# Antibody mutations at an acidic surface of arsenate reductase

A helical glutamate, flanked by other acidic residues, marks the site where an antibody Fv is modelled against arsenate reductase from Rhodobacterales. Every structure and binding effect described here is computed, not measured.

Target sequence: MLIYGLKNCDTCRKAMRSLPDAKLIDVRADGVPVDVMGQAFNTFGDALVNKRSTTWRALTESQRAEDTLELLSEHPALMKRPLIACNDKVFLGWNNEIEADIKALS

Starting Fv: VH: EVQLVESGGDLVKPGGSLKLSCAASRFTLNKRGMSWVRQTPDKRLEWVATIYSRLNLIYYPDSVKGRFTISRDNAKNTLYLQMSSLRSEDTAMYYCARSGHSAMAYWGQGTSVTVSS VL: DVVMTQTPLSLPVSLGDQASISCRSSQSLVKGDGTLQLHWYLQKPGQSPKVLMYKVSNRASGVSDRFSGSGSGTDFTLKISRVEAEDLGVYFCSQSTNPPYTFGAGTKLELK

A model of the two together, with the target as the first chain:
């Protein structure tokens, strides 16, 4: 089980505390594997993009017109977090419903 | 101004192979989502393949999966569609397209493929 | 697969008429707080399709403000406030939410 996010992200820390066997992957340092990114895009579409971030606000209009997958490849910090990969499924964010769903898979 | 020029369409027999090309100018392929879309004789549009260039992530519908391969040559700024095991149902005008705002924002003029005995 | 159903398939008009074209998806195009990936294309006779509207209501560059798009969930509409001769052709809706990306069958806008 892999958690894609950032070391200083509070929701990522909450997920890690609840999932002791999970490994955190820092997306700025290591990115997201193409197969995981593809699965996330199929599930969430452009809802993966954090349009409230300072990184988003710094983009030009031409950059914002790019495909979600191209944007997230160039700017991994734009991805909403955590993205949790477990048993060929992906989850975005952390709440009680996501926690219950993930634990039902184990 | 983005320009896309398709080539390589031909008449082929069922079971044959064909490679289509799409020469791009005024932008670089390695930073853009690129697609092939076909228009069948009844004028319906059918998506055929997409490549997201930075990730090299590739999508196909089941109708062509395993028979068609999308690829690119970044040095030539050219997109390809390798078609094999061609069927009469593959007869269509084939367009390449570049995405913008998640739509197919720029289209070439197409190249014609006919699969017939 | 998301099936896109357009109505009508043929729309005869007089120049100056208001025209309305419907597109319905077999599944919701909503994904969380993401944008609705519903697009409109116009194919004039003898030409390639060209993007007309993207993400429901956004006009592509150079498209007249006589065109407007609306809708939500599964029901989408393209409206032309006053039809001009340059508007004649076949209109396609499409979705790009999930592969396989799919198109409607088209609506032919033609003179009576």
């Amino acid at each position: 089980m892999l958690i894609y996010g950032l070391k200083n992200c509070d929701t990522c820390r909450k997920a890690m505390r609840s999932l002791p066997d999970a490994k955190l992957i820092d997306v700025r340092a290591d990115g997201v594997p193409v197969d995981v990114m593809g699965q996330a895009f199929n599930t969430f579409g452009d809802a993966l993009v954090n349009k409230r971030s300072t990184t988003w606000r710094a983009l030009t209009e031409s950059q914002r017109a790019e495909d979600t997958l191209e944007l997230l490849s160039e700017h991994p910090a734009l991805m909403k977090r955590p993205l949790i990969a477990c048993n060929d499924k992906v989850f975005l964010g952390w709440n009680n419903e996501i926690e219950a769903d993930i634990k039902a898979l184990s | 101004e983005v320009q896309l020029v398709e080539s390589g369409g031909d008449l082929v027999k069922p079971g044959g192979s064909l490679k289509l090309s799409c020469a791009a100018s005024r932008f670089t392929l390695n930073k853009r989502g690129m697609s092939w879309v076909r228009q069948t004789p009844d004028k319906r549009l059918e998506w055929v393949a997409t490549i997201y260039s930075r990730l090299n992530l590739i999508y196909y519908p089941d109708s062509v999966k395993g028979r068609f391969t999308i690829s690119r040559d970044n040095a030539k700024n050219t997109l390809y569609l390798q078609m094999s095991s061609l069927r009469s149902e593959d007869t269509a005008m084939y367009y390449c397209a570049r995405s913008g705002h998640s739509a197919m924002a720029y289209w070439g003029q197409g190249t014609s493929v006919t699969v017939s005995s | 697969d998301v099936v896109m159903t357009q109505t009508p398939l043929s729309l005869p008009v007089s120049l100056g008429d208001q025209a309305s074209i419907s597109c319905r998806s077999s599944q919701s195009l909503v994904k969380g707080d993401g944008t609705l990936q519903l697009h409109w294309y116009l194919q004039k006779p003898g030409q390639s399709p060209k993007v007309l509207m993207y993400k429901v209501s956004n006009r592509a560059s150079g498209v007249s403000d006589r065109f407007s798009g609306s809708g939500s969930g599964t029901d989408f509409t393209l409206k032309i406030s006053r039809v001009e001769a340059e508007d004649l052709g076949v209109y396609f809706c499409s979705q790009s939410t999930n592969p396989p990306y799919t198109f409607g069958a088209g609506t032919k806008l033609e003179l009576k």

Numbering is sequential along each chain, not by an antibody scheme. Binder residues are labelled heavy or light; unlabelled residues belong to the target. Initially, that glutamate, Glu70, hydrogen-bonds to the CDR-H2 backbone, while CDR-L1 lies along Asn42 to Asp46. Each trial is built on and compared with the baseline, the best design so far.

## Trial 1: light G34F

Light G34F is predicted to impair binding and is dropped. The CDR-L1 glycine only grazes Asp46 and Ala47, whereas phenylalanine rests against Thr43, Phe44 and Gly45. Light Lys31 loses its packing with Phe44, so the ring may displace a useful neighbour.

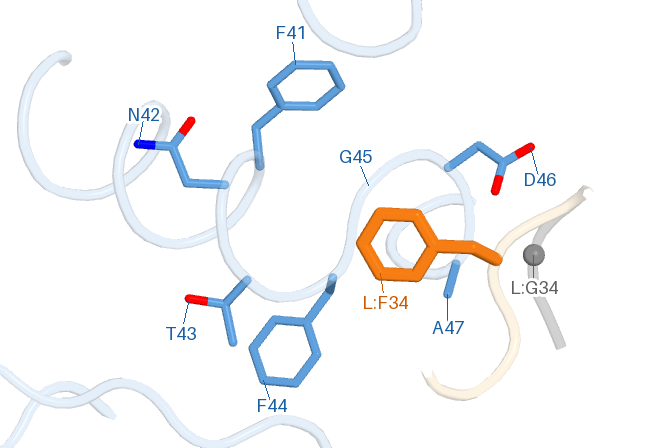
Light G34F beside target Thr43, Phe44 and Gly45, with the old residue gray, the new one orange and the target blue. These views use one predicted model apiece and draw its polar contacts as dashes; the description keeps to bonds found in a majority of the models.

## Trial 2: heavy G100R

With heavy G100R, the modelled interaction gets stronger, and the mutation is kept. Glycine in this CDR-H3 position skims Ala65, and arginine only brushes Ser62, Ala65 and Glu66. However, Glu66 gains packing with heavy Arg32 and a salt bridge with heavy Arg98, suggesting an indirect or electrostatic benefit.

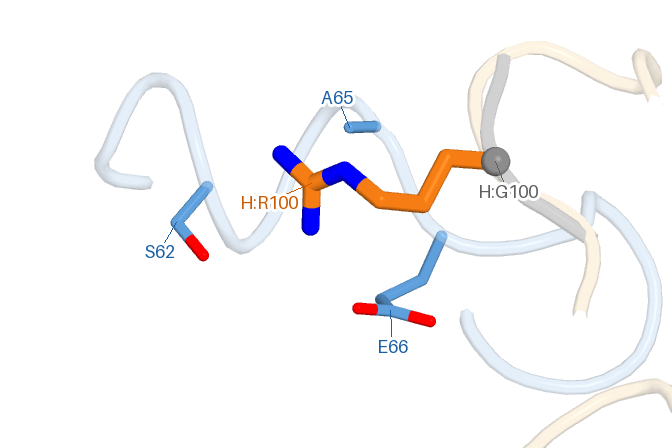
Heavy G100R near target Ser62, Ala65 and Glu66.

## Trial 3: light P99L

Light P99L gives a better predicted binder, which becomes the baseline. The CDR-L3 proline has no lasting contact; leucine packs against Phe41 and hydrogen-bonds through its backbone to Asn42. Replacing proline frees a backbone NH and extends hydrophobic reach, and either could help. The Fv also shifts, bringing heavy Tyr52 against Glu70 and breaking the bond from heavy Gly33 to Asp67.

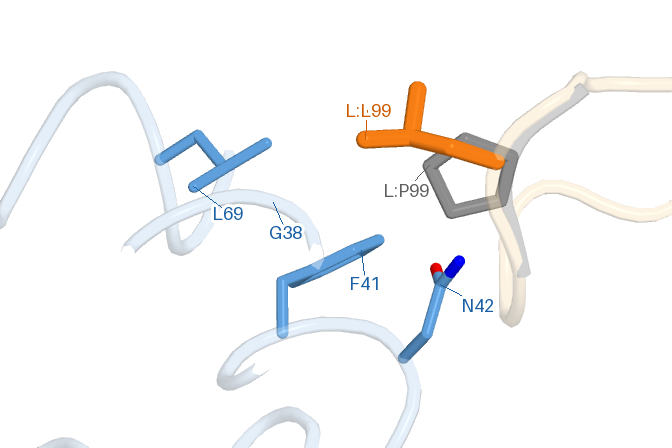
Light P99L near target Phe41 and Asn42, with the old binder superimposed on the new pose.

## Trial 4: heavy Y59R

Heavy Y59R is predicted to bind worse and is set aside. The CDR-H2 tyrosine lies against Val34, Gly38 and Leu69, hydrogen-bonding to the backbone of the first two. Arginine keeps the Gly38 contacts and bonds to Asn42, but leaves Val34 and Leu69 as the pose moves. These nonpolar residues probably suit a ring better than a flexible, charged chain.

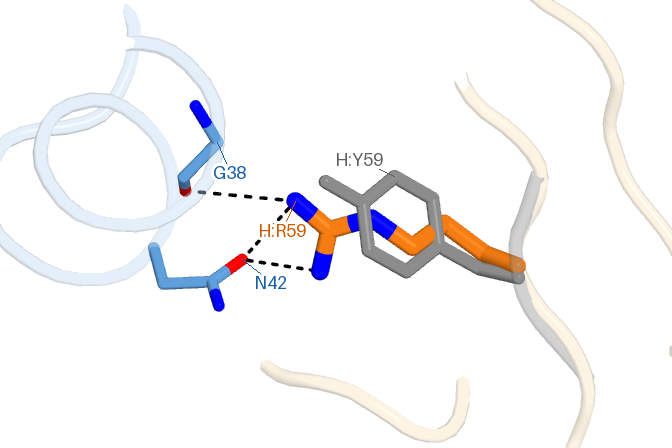
Heavy Y59R near target Gly38 and Asn42, with the old binder superimposed on the new pose.

## Trial 5: heavy L57A/S99L and light L99G

The modelled interaction gets far weaker with heavy L57A/S99L and light L99G, so the baseline stands. Originally, heavy Leu57 meets Val34 and Ser73, heavy Ser99 hydrogen-bonds to Asp67, and light Leu99 covers Phe41. The variant cannot be placed reliably. Lost packing and a lost hydroxyl are plausible causes, but no single mutation can be blamed.

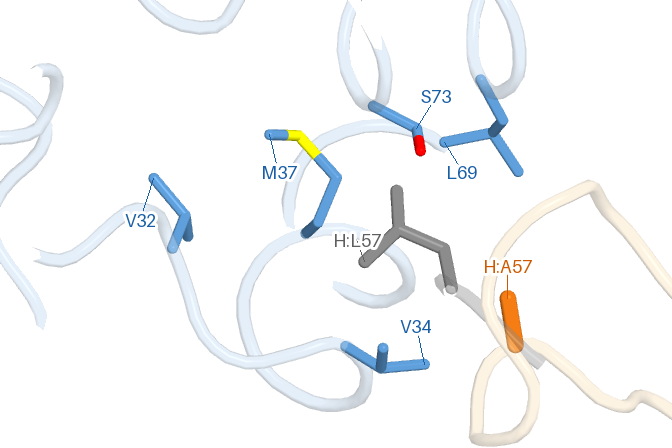
Heavy L57A near target Val34, Met37 and Ser73.

## Trial 6: heavy S53R/S99I and light L99K

Heavy S53R/S99I with light L99K makes a much poorer predicted binder and is discarded. The mutations remove the hydroxyls linking heavy Ser53 to Glu70 and Glu74 and heavy Ser99 to Asp67, and put a charge where leucine meets Phe41. No dependable pose emerges, and their effects cannot be separated.

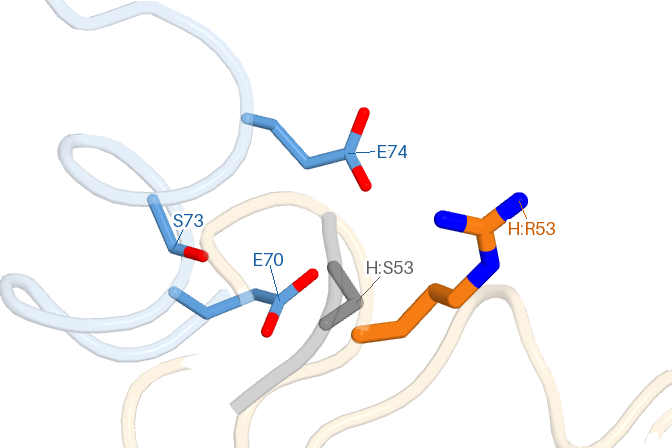
Heavy S53R, superimposed on the baseline pose, near target Glu70, Ser73 and Glu74.

## Trial 7: light L99I

Light L99I leaves predicted binding about the same, and leucine stays. Isoleucine preserves both the Phe41 packing and the backbone bond to Asn42, suggesting that either aliphatic shape serves. Some CDR-H2 hydrogen bonds to Ser73 and Glu74 disappear without evident cost.

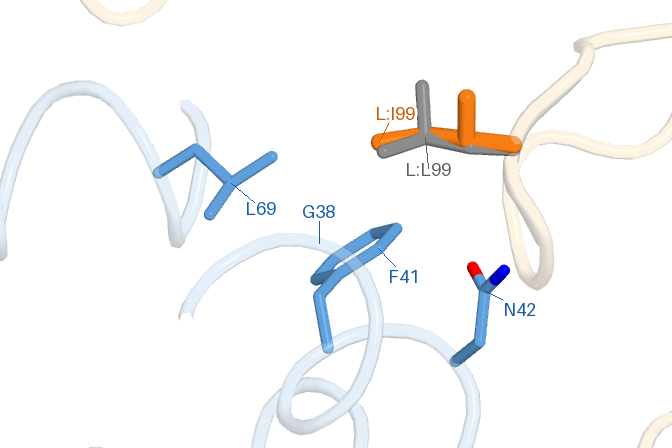
Light L99I beside target Phe41 and Asn42.

## Trial 8: heavy N56Y

Heavy N56Y is predicted to bind about as well as the baseline and is not adopted. Asparagine and tyrosine both merely graze Val34 and Ser73, so the larger ring finds little to engage. Heavy Arg54 gains a backbone bond to Ser73, with no apparent benefit.

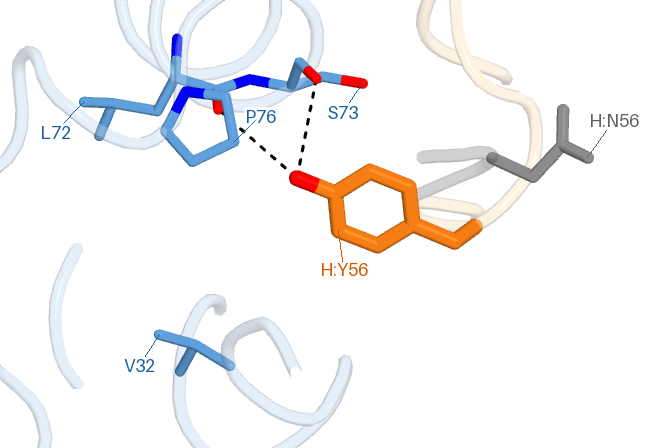
Heavy N56Y near target Leu72, Ser73 and Pro76.

## Trial 9: light T97Q

The modelled interaction hardly changes with light T97Q, and threonine remains. It skims Phe41 and Asn42, while glutamine skims only Phe41. Elsewhere, heavy Lys31 gains a salt bridge to Glu74 and light Lys31 loses packing with Asn42, changes that may offset each other.

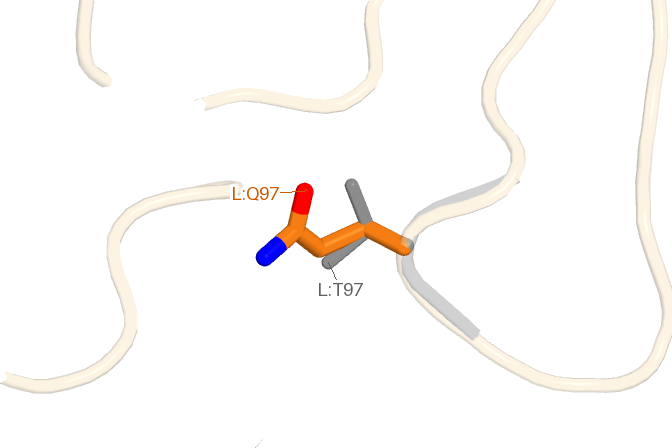
Light T97Q, with no target residue near enough to draw.

## Trial 10: heavy G33Y

Heavy G33Y is predicted to impair binding severely and is rejected. The CDR-H1 glycine makes only glancing contact with Glu66 and Glu70, and the tyrosine variant has no reliable placement. There may simply be no room for a ring.

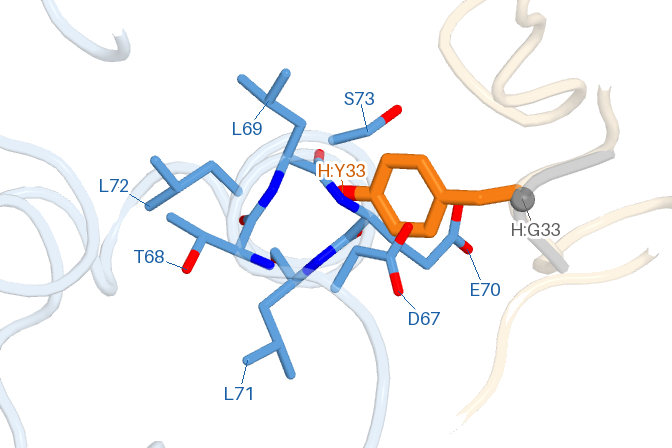
Heavy G33Y, superimposed on the baseline pose, beside target Asp67 to Ser73.

## Trial 11: heavy R32Y/L55I and light L99I

Heavy R32Y/L55I with light L99I yields a comparable predicted binder, and the baseline is retained. The pose shifts, and heavy residue 55 exchanges Ser73 and Pro76 for the hydrophobic Met37 and Leu69. Light residue 99 loses Phe41 and its bond to Asn42, while heavy residue 32 stays peripheral. The new packing may compensate for the old.

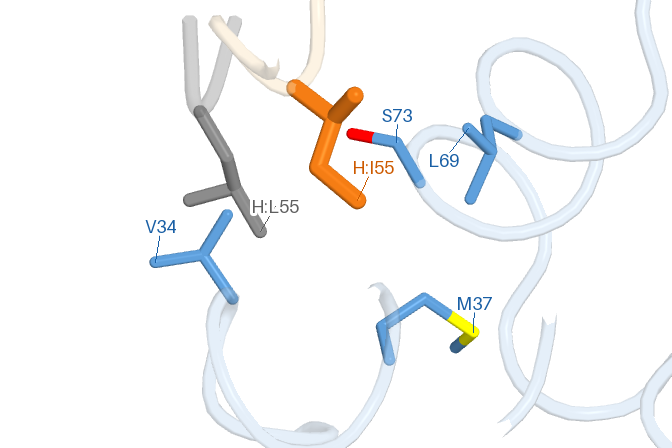
Heavy L55I near target Met37, Leu69 and Ser73, with the old binder superimposed on the new pose.

## Trial 12: heavy G33R

With heavy G33R, the modelled interaction gets much weaker, so glycine stays. Its faint contacts with Glu66 and Glu70 give way to an uncertain pose. Arginine complements these acids in charge, which suggests that its size is the obstacle.

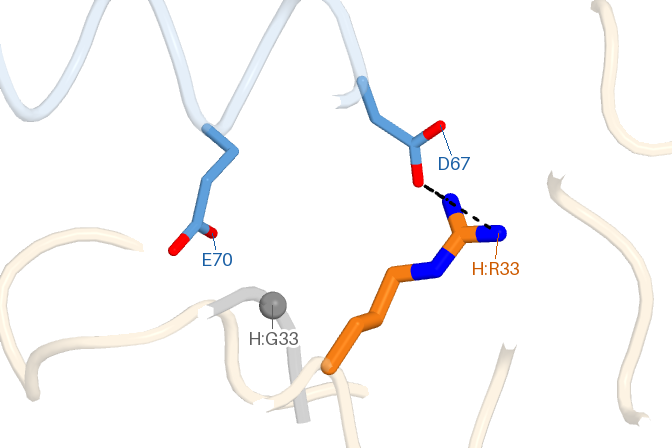
Heavy G33R near target Asp67 and Glu70.

## Trial 13: heavy G33L

Heavy G33L is predicted to bind far worse and is dropped. Replacing the glycine near Glu66 and Glu70 again leaves no trustworthy complex. Aromatic, charged and aliphatic residues fare alike, pointing to bulk as the shared problem.

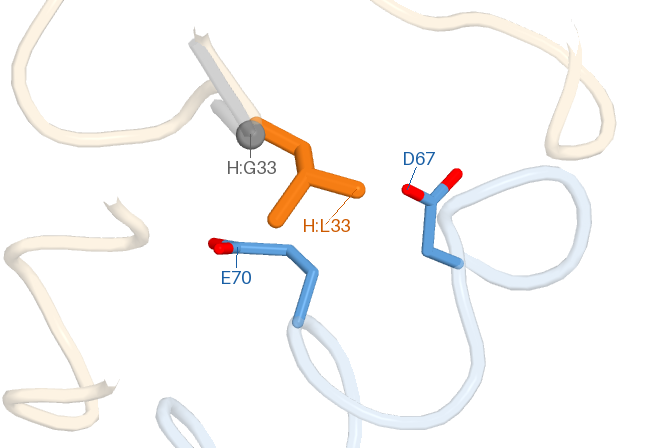
Heavy G33L, superimposed on the baseline pose, near target Asp67 and Glu70.

## Trial 14: heavy N56G and light K31N/Q37N

Predicted binding holds steady with heavy N56G and light K31N/Q37N, which are not carried forward. Light Lys31 packs against Asn42 and Phe44 and bonds to the Asn42 backbone. Asparagine keeps that bond, adds one to the Phe41 backbone and packs against Gly45 instead, so a neutral donor appears adequate. The other two positions have little contact before or after.

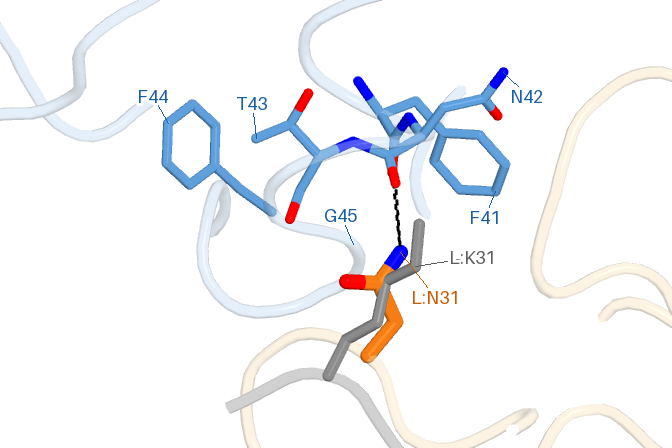
Light K31N beside target Phe41 to Gly45.

## Trial 15: heavy L29F/R54G/H101N

Heavy L29F/R54G/H101N is predicted to improve binding, and all three mutations enter the baseline. Heavy Arg54 lies against Glu74 and bonds to its backbone; glycine instead uses its own backbone to bond to Ser73 and Glu74. Heavy residue 101 loses its backbone bond to Ala65, heavy residue 29 has no stable contact in either form, and heavy Gly33 gains a bond to Glu70. A more flexible CDR-H2 may fit the helix better, but no mutation is tested alone.

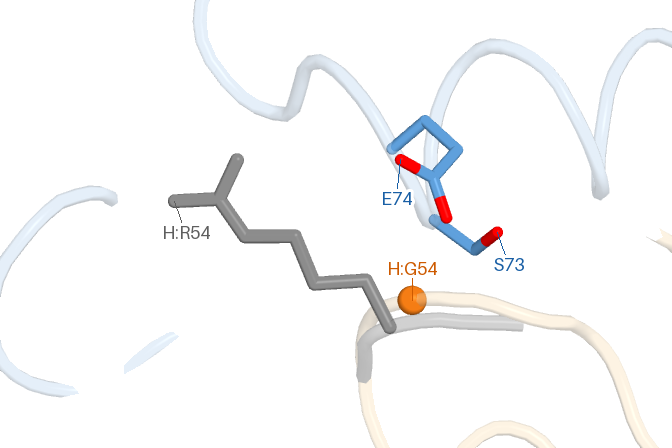
Heavy R54G beside target Ser73 and Glu74.

## Trial 16: heavy I58L/R100L and light D33K

Heavy I58L/R100L with light D33K has little effect on predicted binding and is not kept. Light Asp33 forms a salt bridge with Lys51 and a backbone bond to Asp46, whose like charge lies close by. Lysine gives up attraction and repulsion together, perhaps evenly. Heavy residue 58 still grazes Val34, and heavy residue 100 loses its faint contact with Glu66.

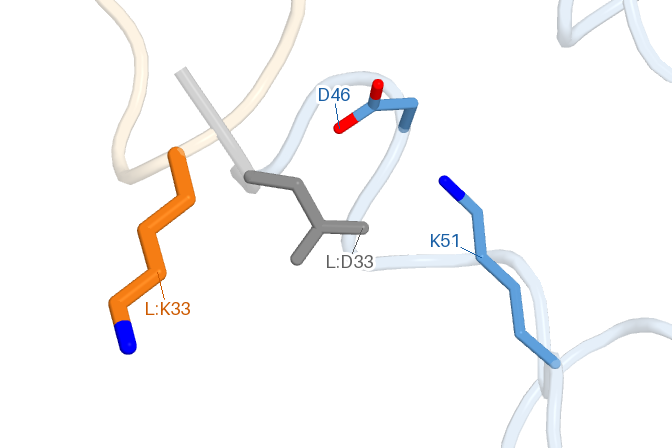
Light D33K near target Asp46 and Lys51.

## Trial 17: heavy G33A

Heavy G33A is an approximately equal predicted binder, and glycine is retained. The backbone bond to Glu70 fades to slight contact, and heavy Gly54 loses its bond to Glu74. A methyl group apparently fits, suggesting that smallness matters more here than those bonds.

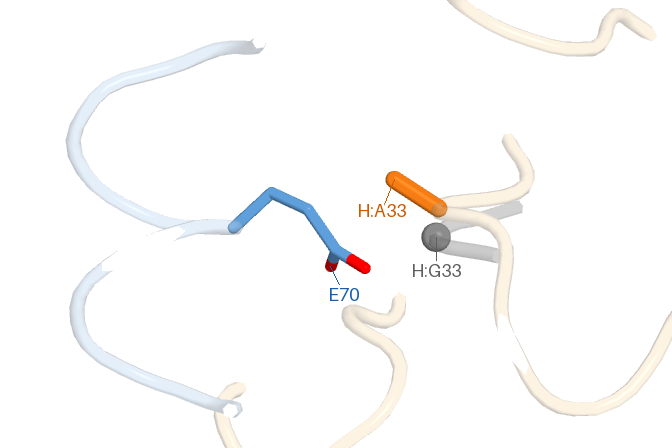
Heavy G33A beside target Glu70.

## The final design and what the predictions favor

The best design combines heavy L29F/R54G/G100R/H101N with light P99L. It has a confidently modelled interface and is predicted to bind far better than the starting Fv.

Final Fv: VH: EVQLVESGGDLVKPGGSLKLSCAASRFTFNKRGMSWVRQTPDKRLEWVATIYSGLNLIYYPDSVKGRFTISRDNAKNTLYLQMSSLRSEDTAMYYCARSRNSAMAYWGQGTSVTVSS VL: DVVMTQTPLSLPVSLGDQASISCRSSQSLVKGDGTLQLHWYLQKPGQSPKVLMYKVSNRASGVSDRFSGSGSGTDFTLKISRVEAEDLGVYFCSQSTNLPYTFGAGTKLELK

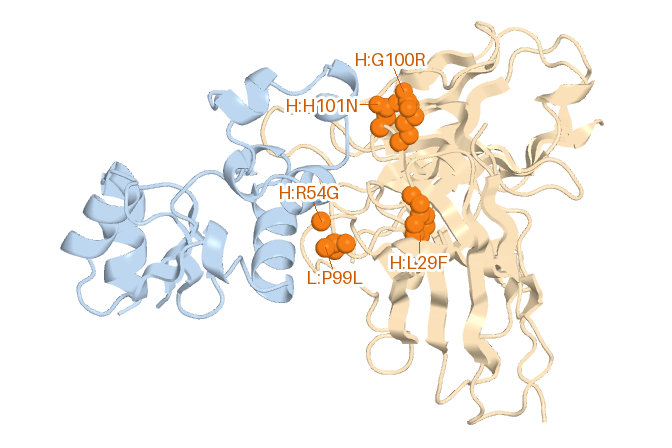
The final complex, with the target pale blue, the binder pale orange and the mutated side chains as orange spheres.

The predictions favor a binder that pairs nonpolar packing with hydrogen bonds from small residues. In CDR-H2, aromatic heavy Tyr52 and Tyr59 and aliphatic heavy Leu57 cover Val34, Met37 and Leu69, while heavy Ser53 and Gly54 bond to Glu70, Ser73 and Glu74. Light position 99 favors leucine or isoleucine against Phe41, alongside light Tyr101. Polar residues at light positions 31 and 35 engage Asn42 and Asp46.

Heavy position 33 is best kept as glycine or alanine. The predictions disfavor bulk there, arginine at heavy position 59, and combinations that strip away both leucine packing and serine hydrogen bonds. Although the site is acidic, added positive charge is no general route to better predicted binding: its value depends on where it sits.